User: The target is thiamine phosphate synthase from Sphingomonadales: MRRARVPTQWLFTDERLGGHKPDDPLWSAVRRLPRGGGIVFRHYRWPQPERLALLAKLEGLARRRHLILIGSEIANASGGRHLPGHARRRHRPAIGLLTAAVHSQRDLLQAFRSGADLVFLSPVFSTESHPGAAPIGSVRFGLSARGVPGPVMALGGMTGARARRLAPLGAAGFAGIDCWR

The starting minibinder is: NRSHEELLRALIRLIKALLGPEDRRKFEAALRDGDLEALREAALRAYGKDDPGDPEDFVELFSAVRRSQ

Backbone model:
């Protein structure tokens, strides 16, 4: 069946990418994201005024580059909202995408029942971003993503080669932090 | 079921692509013979390079598809 038209290539931001300086890795990562791609804005440890200021800069850039910008634990990102794995489930917002981080097929199914438009299943491969989490690998990804009500994006240790390997196993796309640097 | 069979086929292609020629021939023979230990070894060799997956996940899927036939 034709997949809903959601971004299939996603940047997850965090503090390691920076954002204060014009030569910080954040900006080159956004430039490498293809047209129609998505950004999940995180930067959880920045003070709220700095997060809002960076979100405003990203809104302008995302519009110019035809990217969808969604926010995690921050209001009013133009493209929607991301629910991190520890977040309480909530009703779908009225505008934009609702996305969710999930770590198992059970979490994935619950997210779709709660109105998620897509999920990020992680970690698929080893990554420094989740050093204590056991990666699930390609087989478990395929078992978790098969026969589910919406698109499943692979997250955790992703590269282009790994994304190509997961596509036949049911990945609708992929996400990462460092894969866009 | 059909979904499991499709996943199994995709995984077999992936494992074959990750194995060298000799290991691929052994894997193909193990698939024909239903040799679970040889399948586990092939999955372990394929996964250990670039995939953290548990080779038992592949063996369990293979067995489940086999039982449904």
């Amino acid at each position: 069946m034709r997949r809903a038209r959601v971004p299939t290539q996603w940047l997850f931001t965090d503090e390691r990418l920076g954002g204060h300086k014009p030569d910080d890795p954040l900006w080159s990562a956004v430039r490498r994201l293809p047209r129609g791609g998505g950004i999940v804005f995180r930067h959880y440890r920045w003070p709220q005024p700095e997060r809002l200021a960076l979100l405003a800069k990203l809104e302008g850039l995302a519009r110019r580059r035809h990217l969808i910008l969604i926010g995690s634990e921050i209001a009013n990102a133009s493209g929607g909202r991301h629910l991190p794995g520890h977040a309480r489930r909530r009703h779908r917002p009225a505008i934009g995408l609702l996305t969710a981080a999930v770590h198992s097929q059970r979490d994935l199914l619950q997210a779709f029942r709660s109105g998620a438009d897509l999920v990020f299943l992680s970690p698929v491969f080893s990554t420094e971003s989740h050093p204590g989490a056991a990666p699930i690998g390609s087989v478990r990804f395929g078992l978790s993503a098969r026969g589910v009500p919406g698109p499943v994006m692979a997250l955790g240790g992703m590269t282009g080669a790994r994304a190509r390997r997961l596509a036949p196993l049911g990945a609708a796309g992929f996400a990462g932090i460092d894969c866009w640097r | 079921n059909r979904s499991h069979e499709e996943l199994l086929r995709a995984l077999i292609r992936l494992i074959k692509a990750l194995l060298g020629p000799e290991d691929r021939r052994k894997f193909e023979a193990a698939l024909r013979d239903g040799d679970l230990e040889a399948l586990r070894e092939a999955a372990l060799r394929a996964y250990g390079k670039d995939d953290p997956g548990d080779p038992e996940d592949f063996v369990e899927l293979f067995s489940a598809v086999r039982r449904s036939q």

Model: All structures and binding outcomes here are computational predictions, not measurements.

User: The binder's Phe58 grazes target Val139. Does lysine in place of Phe58 cost any binding?

Model: Yes, predicted binding falls sharply, and no reliable pose emerges. So slight a contact hardly explains this; the ring may support the binder's fold.

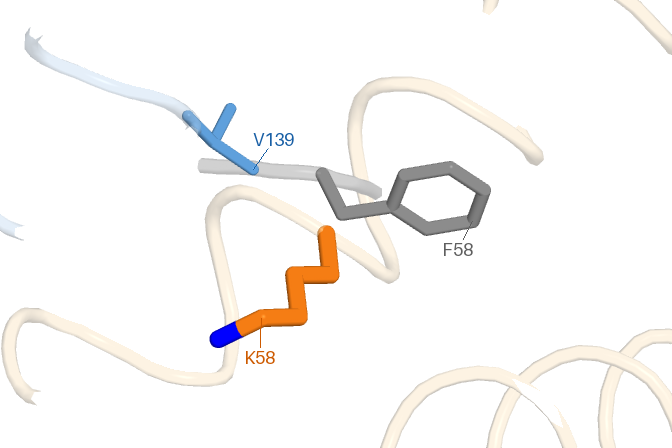
Lysine in place of Phe58 near Val139, with the old side chain gray, the new orange and target residues blue. Here and below, any dashes link polar atoms that lie close in one sampled model; only those that persist from model to model count as bonds in the text.

User: Leu14, in the binder's first helix, rests against target Arg165. Is glutamine in its place harmful or helpful?

Model: Very helpful, by prediction, and this variant becomes the reference. Glutamine keeps the packing and hydrogen-bonds to that arginine's backbone, which leucine's side chain cannot do. That probably anchors the helix.

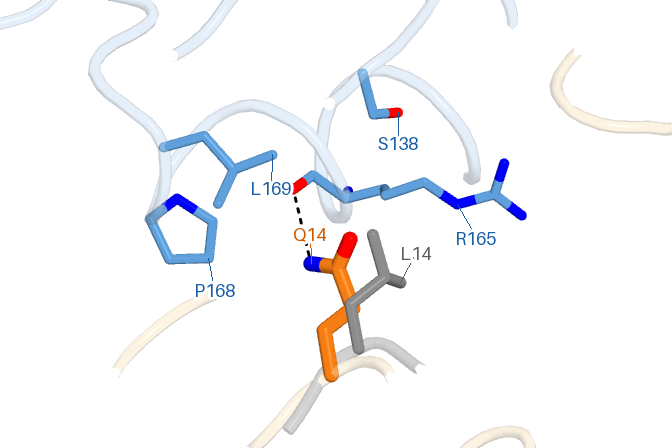
Glutamine in place of Leu14, beside target Arg165, Pro168 and Leu169.

User: Ala46 has no steady target contact. The binder's loop residue Asp51 touches target Phe125 and Gly137, hydrogen-bonds to Ser138 and pairs with Arg165. Summarise the effect of valine in place of Ala46 with proline in place of Asp51.

Model: Enhanced predicted binding, so both join the reference. Valine brushes target Arg165, while proline trades the polar bonds for packing against target Phe125, Pro135 and Gly137. A ring may suit that largely nonpolar patch, but neither substitution is tested alone.

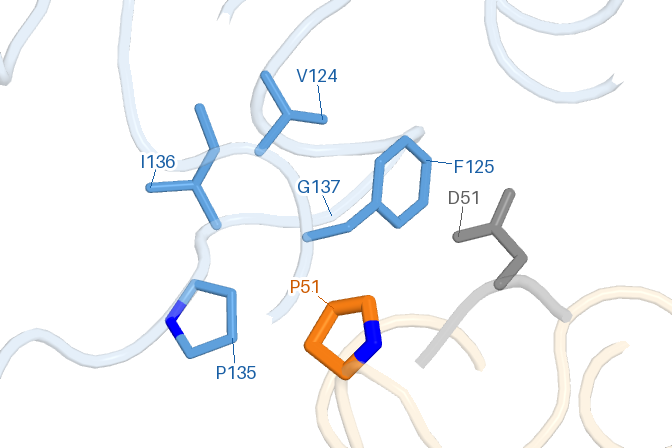
Proline in place of Asp51, beside target Phe125, Pro135 and Gly137.

User: Given those contacts, does binding go down with glutamate in place of Val46 and leucine in place of Pro51?

Model: Yes, it is predicted to drop steeply. The binder shifts, glutamate finds no steady partner, and leucine only skims target Ser138. Losing proline's packing may contribute.

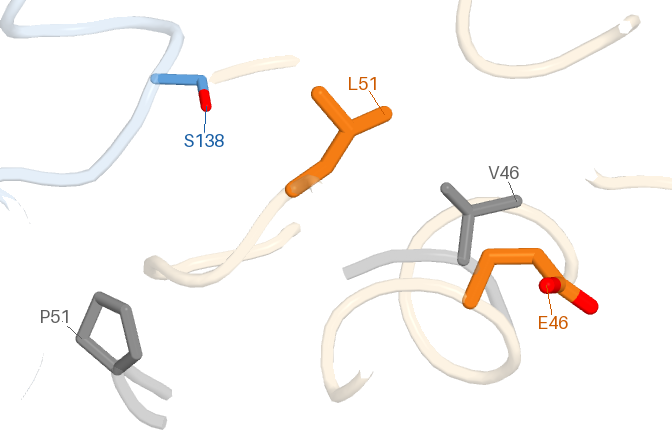
Glutamate in place of Val46 and leucine in place of Pro51, near target Ser138.

User: Binder Leu7 nestles among target Gly142, Leu143, Arg146 and Leu169; binder Asp54 hydrogen-bonds to the backbone of target Ser138 and Val139. Does alanine in place of Leu7 with isoleucine in place of Asp54 cost anything?

Model: Yes, much of the predicted binding is lost, with no dependable pose. Alanine probably leaves a gap, and isoleucine's side chain cannot hydrogen-bond; either could be responsible.

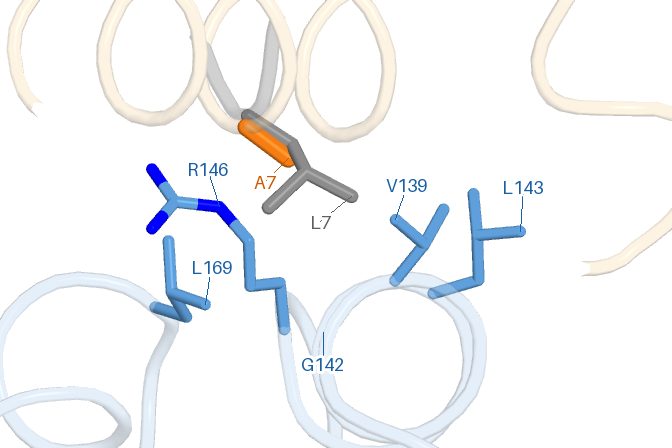
Alanine in place of Leu7, overlaid on the reference pose near target Leu143, Arg146 and Leu169.

User: In the binder, Ser3 grazes target Arg146, Pro51 covers the target's Phe125 patch, and Glu56 has no steady contact. Are leucine in place of Ser3, tyrosine in place of Pro51 and aspartate in place of Glu56 together harmful or helpful?

Model: Helpful, the predictions suggest, and all three enter the reference. Leucine meets target Gly147, tyrosine keeps proline's contacts and adds target Ile136, and aspartate stays off the interface. Broader packing plausibly helps, though the credit cannot be divided.

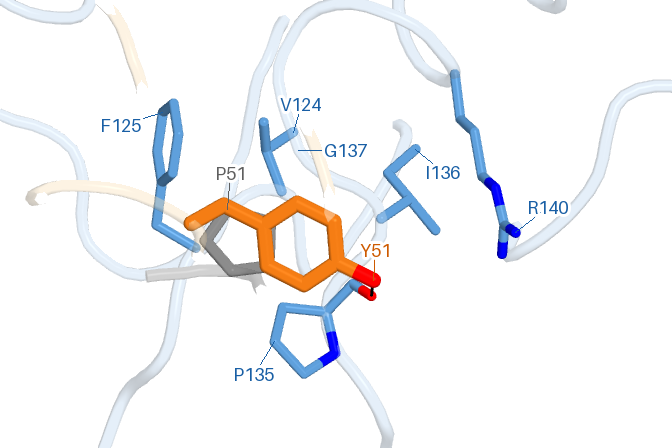
Tyrosine in place of Pro51, beside target Phe125, Pro135 and Ile136.

User: Binder Val46 brushes target Arg165, binder Asp50 forms salt bridges with target Arg162 and Arg165, and binder Asp57 forms one with target Arg140. Summarise the effect of isoleucine in place of Val46, asparagine in place of Asp50 and tyrosine in place of Asp57.

Model: Greatly reduced binding is predicted, without a convincing pose. Removing two negative charges facing an arginine-rich surface is a likely cause.

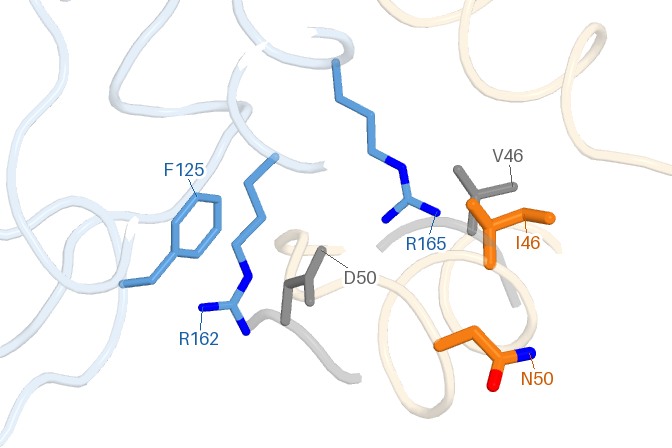
Isoleucine in place of Val46 and asparagine in place of Asp50, overlaid near target Phe125, Arg162 and Arg165.

User: Binder Tyr47 touches target Ser138, and binder Tyr51 covers the target's Phe125 patch. Does binding fall with phenylalanine in place of Tyr47 and histidine in place of Tyr51?

Model: Yes, modelled binding falls. Phenylalanine moves to target Val139, and histidine leaves the patch for target Arg165. That rearrangement may be the cost, but neither substitution can be singled out.

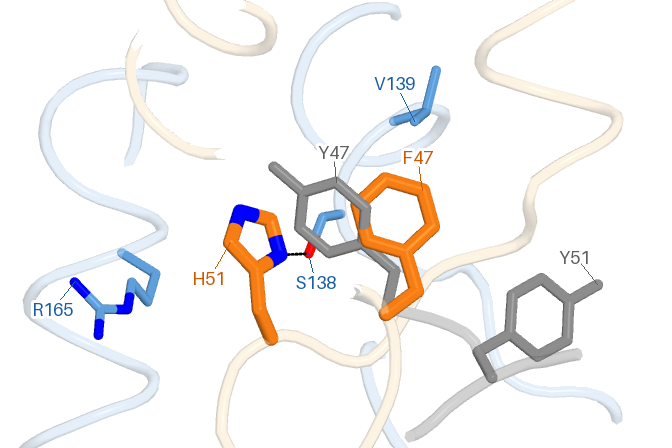
Phenylalanine in place of Tyr47 and histidine in place of Tyr51, near target Ser138, Val139 and Arg165.

User: Binder Leu18 only just reaches target Arg165. Does isoleucine in its place cost anything?

Model: Yes, the predicted loss is large. Isoleucine makes no steady contact, and binder Gln14, Tyr47 and Asp50 lose some packing, despite new polar contacts elsewhere. Branching nearer the backbone may disturb how the helices sit.

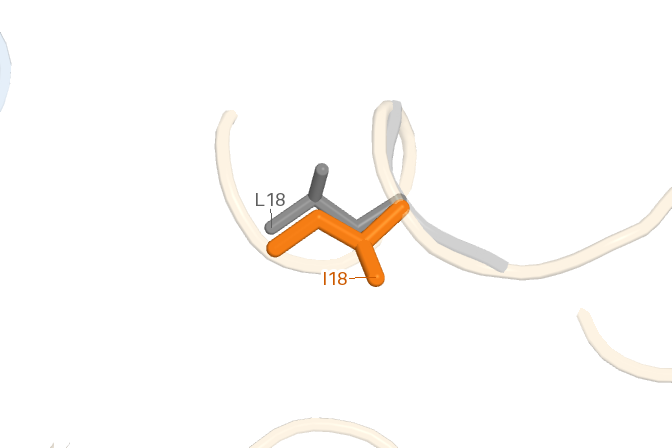
Isoleucine in place of Leu18, with no target residue close enough to draw.

User: Binder His4 leans on target Leu143, and binder Tyr51 on the target's Phe125 patch. Is glutamate in place of His4 with asparagine in place of Tyr51 harmful or helpful?

Model: Neither, as predicted, so the reference stands. Glutamate grazes target Leu143, and asparagine retains only target Gly137. A new salt bridge from binder Glu6 to target Arg146 might compensate, though it also appears in poorer variants.

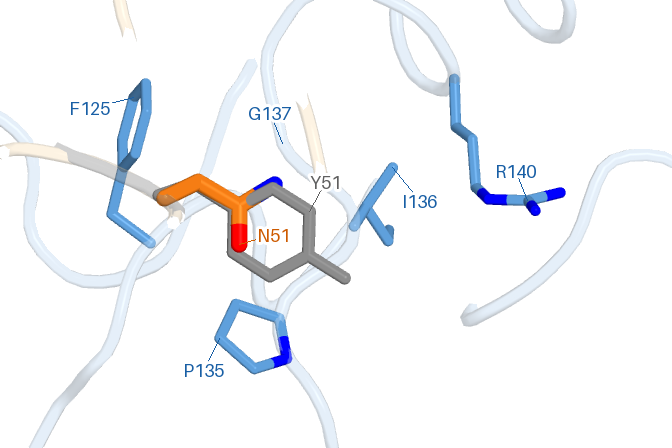
Asparagine in place of Tyr51, near target Phe125, Pro135 and Gly137.

User: Binder Leu7 sits against target Leu143 and Leu169, and binder Leu11 against target Val139 and Leu169. Summarise the effect of aspartate in place of Leu7 with phenylalanine in place of Leu11.

Model: Much weaker predicted binding, with no trustworthy pose. Burying a charge among hydrophobic residues is probably costly, and the larger ring may crowd them.

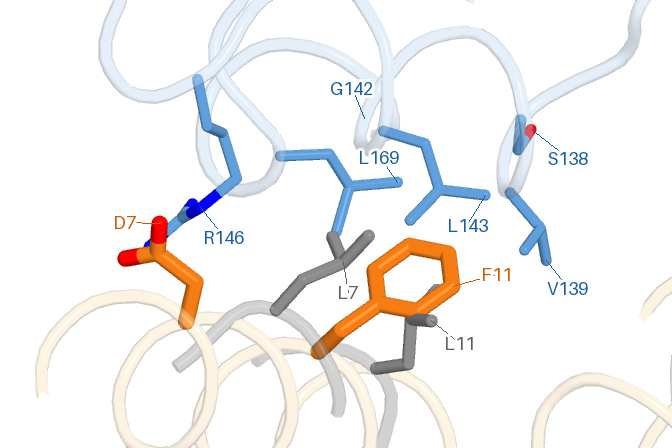
Aspartate in place of Leu7 and phenylalanine in place of Leu11, overlaid near target Val139, Leu143 and Leu169.

User: Binder Lys16 lacks a steady target contact, while binder Tyr51 covers the target's Phe125 patch. Does binding go down with arginine in place of Lys16 and histidine in place of Tyr51?

Model: No, predicted binding stays level, and the reference is kept. Arginine remains unengaged; histidine keeps tyrosine's contacts and hydrogen-bonds to the backbone of target Ile136. Histidine can therefore fit, suggesting its earlier setback involved the accompanying phenylalanine.

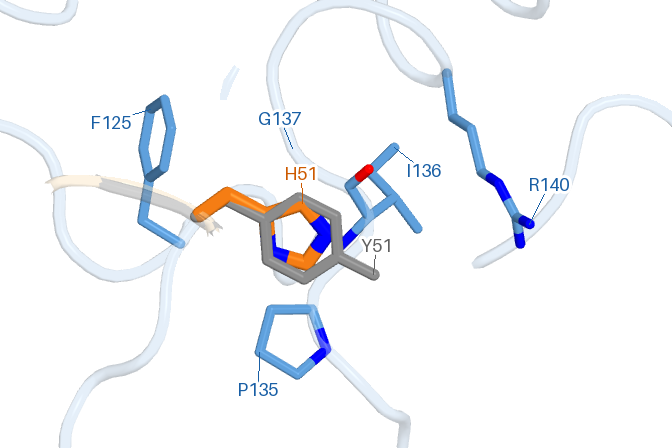
Histidine in place of Tyr51, beside target Phe125, Pro135 and Ile136.

User: Binder Gln14 hydrogen-bonds to the backbone of target Arg165. Does histidine in its place cost anything?

Model: Yes, computed binding declines. Histidine still lies against the arginine but loses the hydrogen bond, supporting the idea that this bond gives glutamine its advantage.

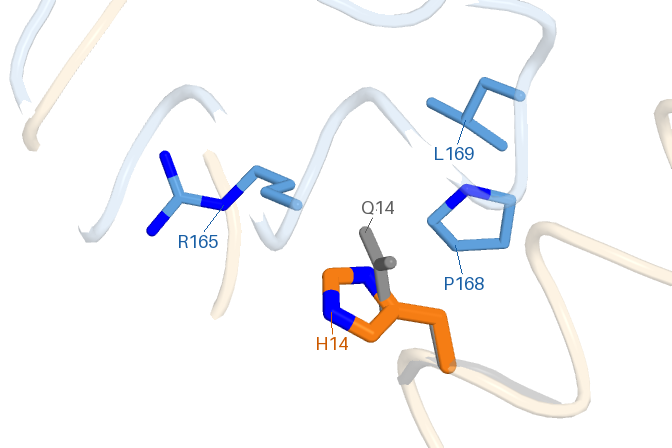
Histidine in place of Gln14, beside target Arg165, Pro168 and Leu169.

User: Binder His4 touches target Leu143, binder Ala10 skims target Arg146, Pro168 and Leu169, and binder Asp54 bonds to the target's backbone. Are isoleucine in place of His4, tyrosine in place of Ala10 and phenylalanine in place of Asp54 harmful or helpful?

Model: Very harmful together, according to the prediction, which yields no credible pose. Tyrosine may be too bulky, and phenylalanine cannot cap the target helix beginning at Ser138, as aspartate appears to.

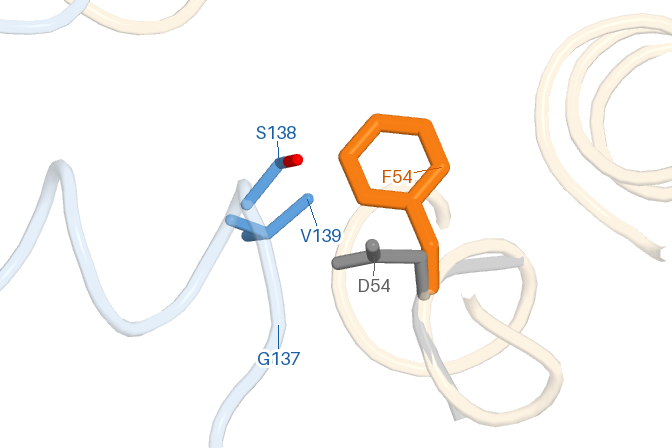
Phenylalanine in place of Asp54, overlaid near target Gly137, Ser138 and Val139.

User: Binder Gln14 bonds to target Arg165, and binder Phe58 grazes target Val139. Summarise the effect of alanine in place of Gln14 with serine in place of Phe58.

Model: Sharply reduced predicted binding, and the binder cannot be placed reliably. Losing the hydrogen bond and a ring that may support the fold could both matter.

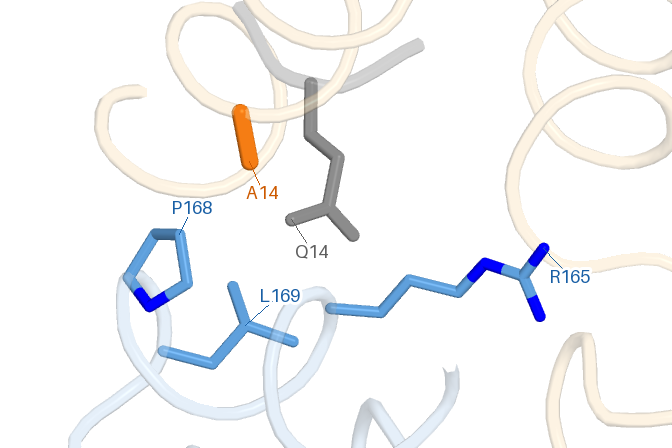
Alanine in place of Gln14, overlaid near target Arg165, Pro168 and Leu169.

User: Binder Tyr51 spans target Phe125, Pro135, Ile136 and Gly137. Does binding drop with leucine in its place?

Model: Yes, steeply in the model. Leucine turns toward target Arg165, while binder Tyr47 and Asp50 lose packing. Shape seems to matter more here than hydrophobicity.

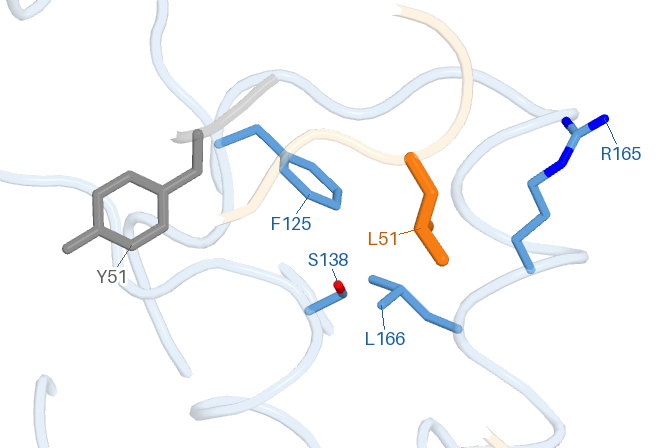
Leucine in place of Tyr51, near target Phe125, Ser138 and Arg165.

User: Which design comes out best?

Model: The reference carrying Leu3, Gln14, Val46, Tyr51 and Asp56, predicted to bind far better than the start: NRLHEELLRALIRQIKALLGPEDRRKFEAALRDGDLEALREAALRVYGKDYPGDPDDFVELFSAVRRSQ

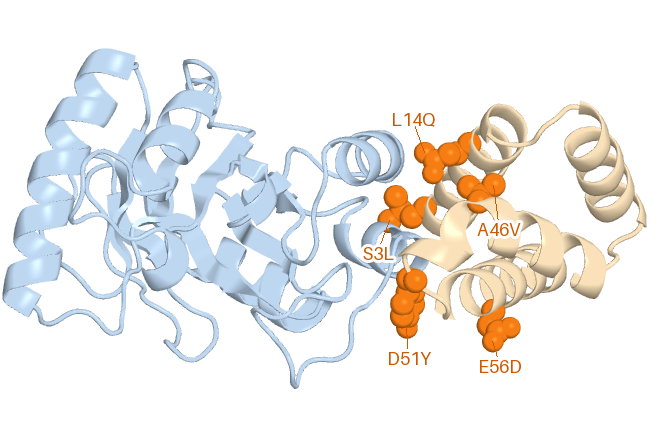
The final complex, with the target pale blue, the binder pale orange and substituted side chains as orange spheres.

User: What does this target want from a binder?

Model: The predictions favor leucines at binder positions 7 and 11 against the hydrophobic surface around target Leu169, and glutamine at 14 to reach the backbone of target Arg165. They favor aspartates at binder positions 50 and 57 facing target Arg162, Arg165 and Arg140, and at 54 for the backbone of target Ser138 and Val139. Support for those leucines and aspartates comes only from combined substitutions.

At binder position 51, tyrosine or histidine can cover the target's Phe125 patch, and asparagine appears tolerated, but leucine fares badly. The predictions also favor keeping binder Leu18 and Phe58 despite their slight contacts, and avoiding charge or extra bulk against the target's hydrophobic surface.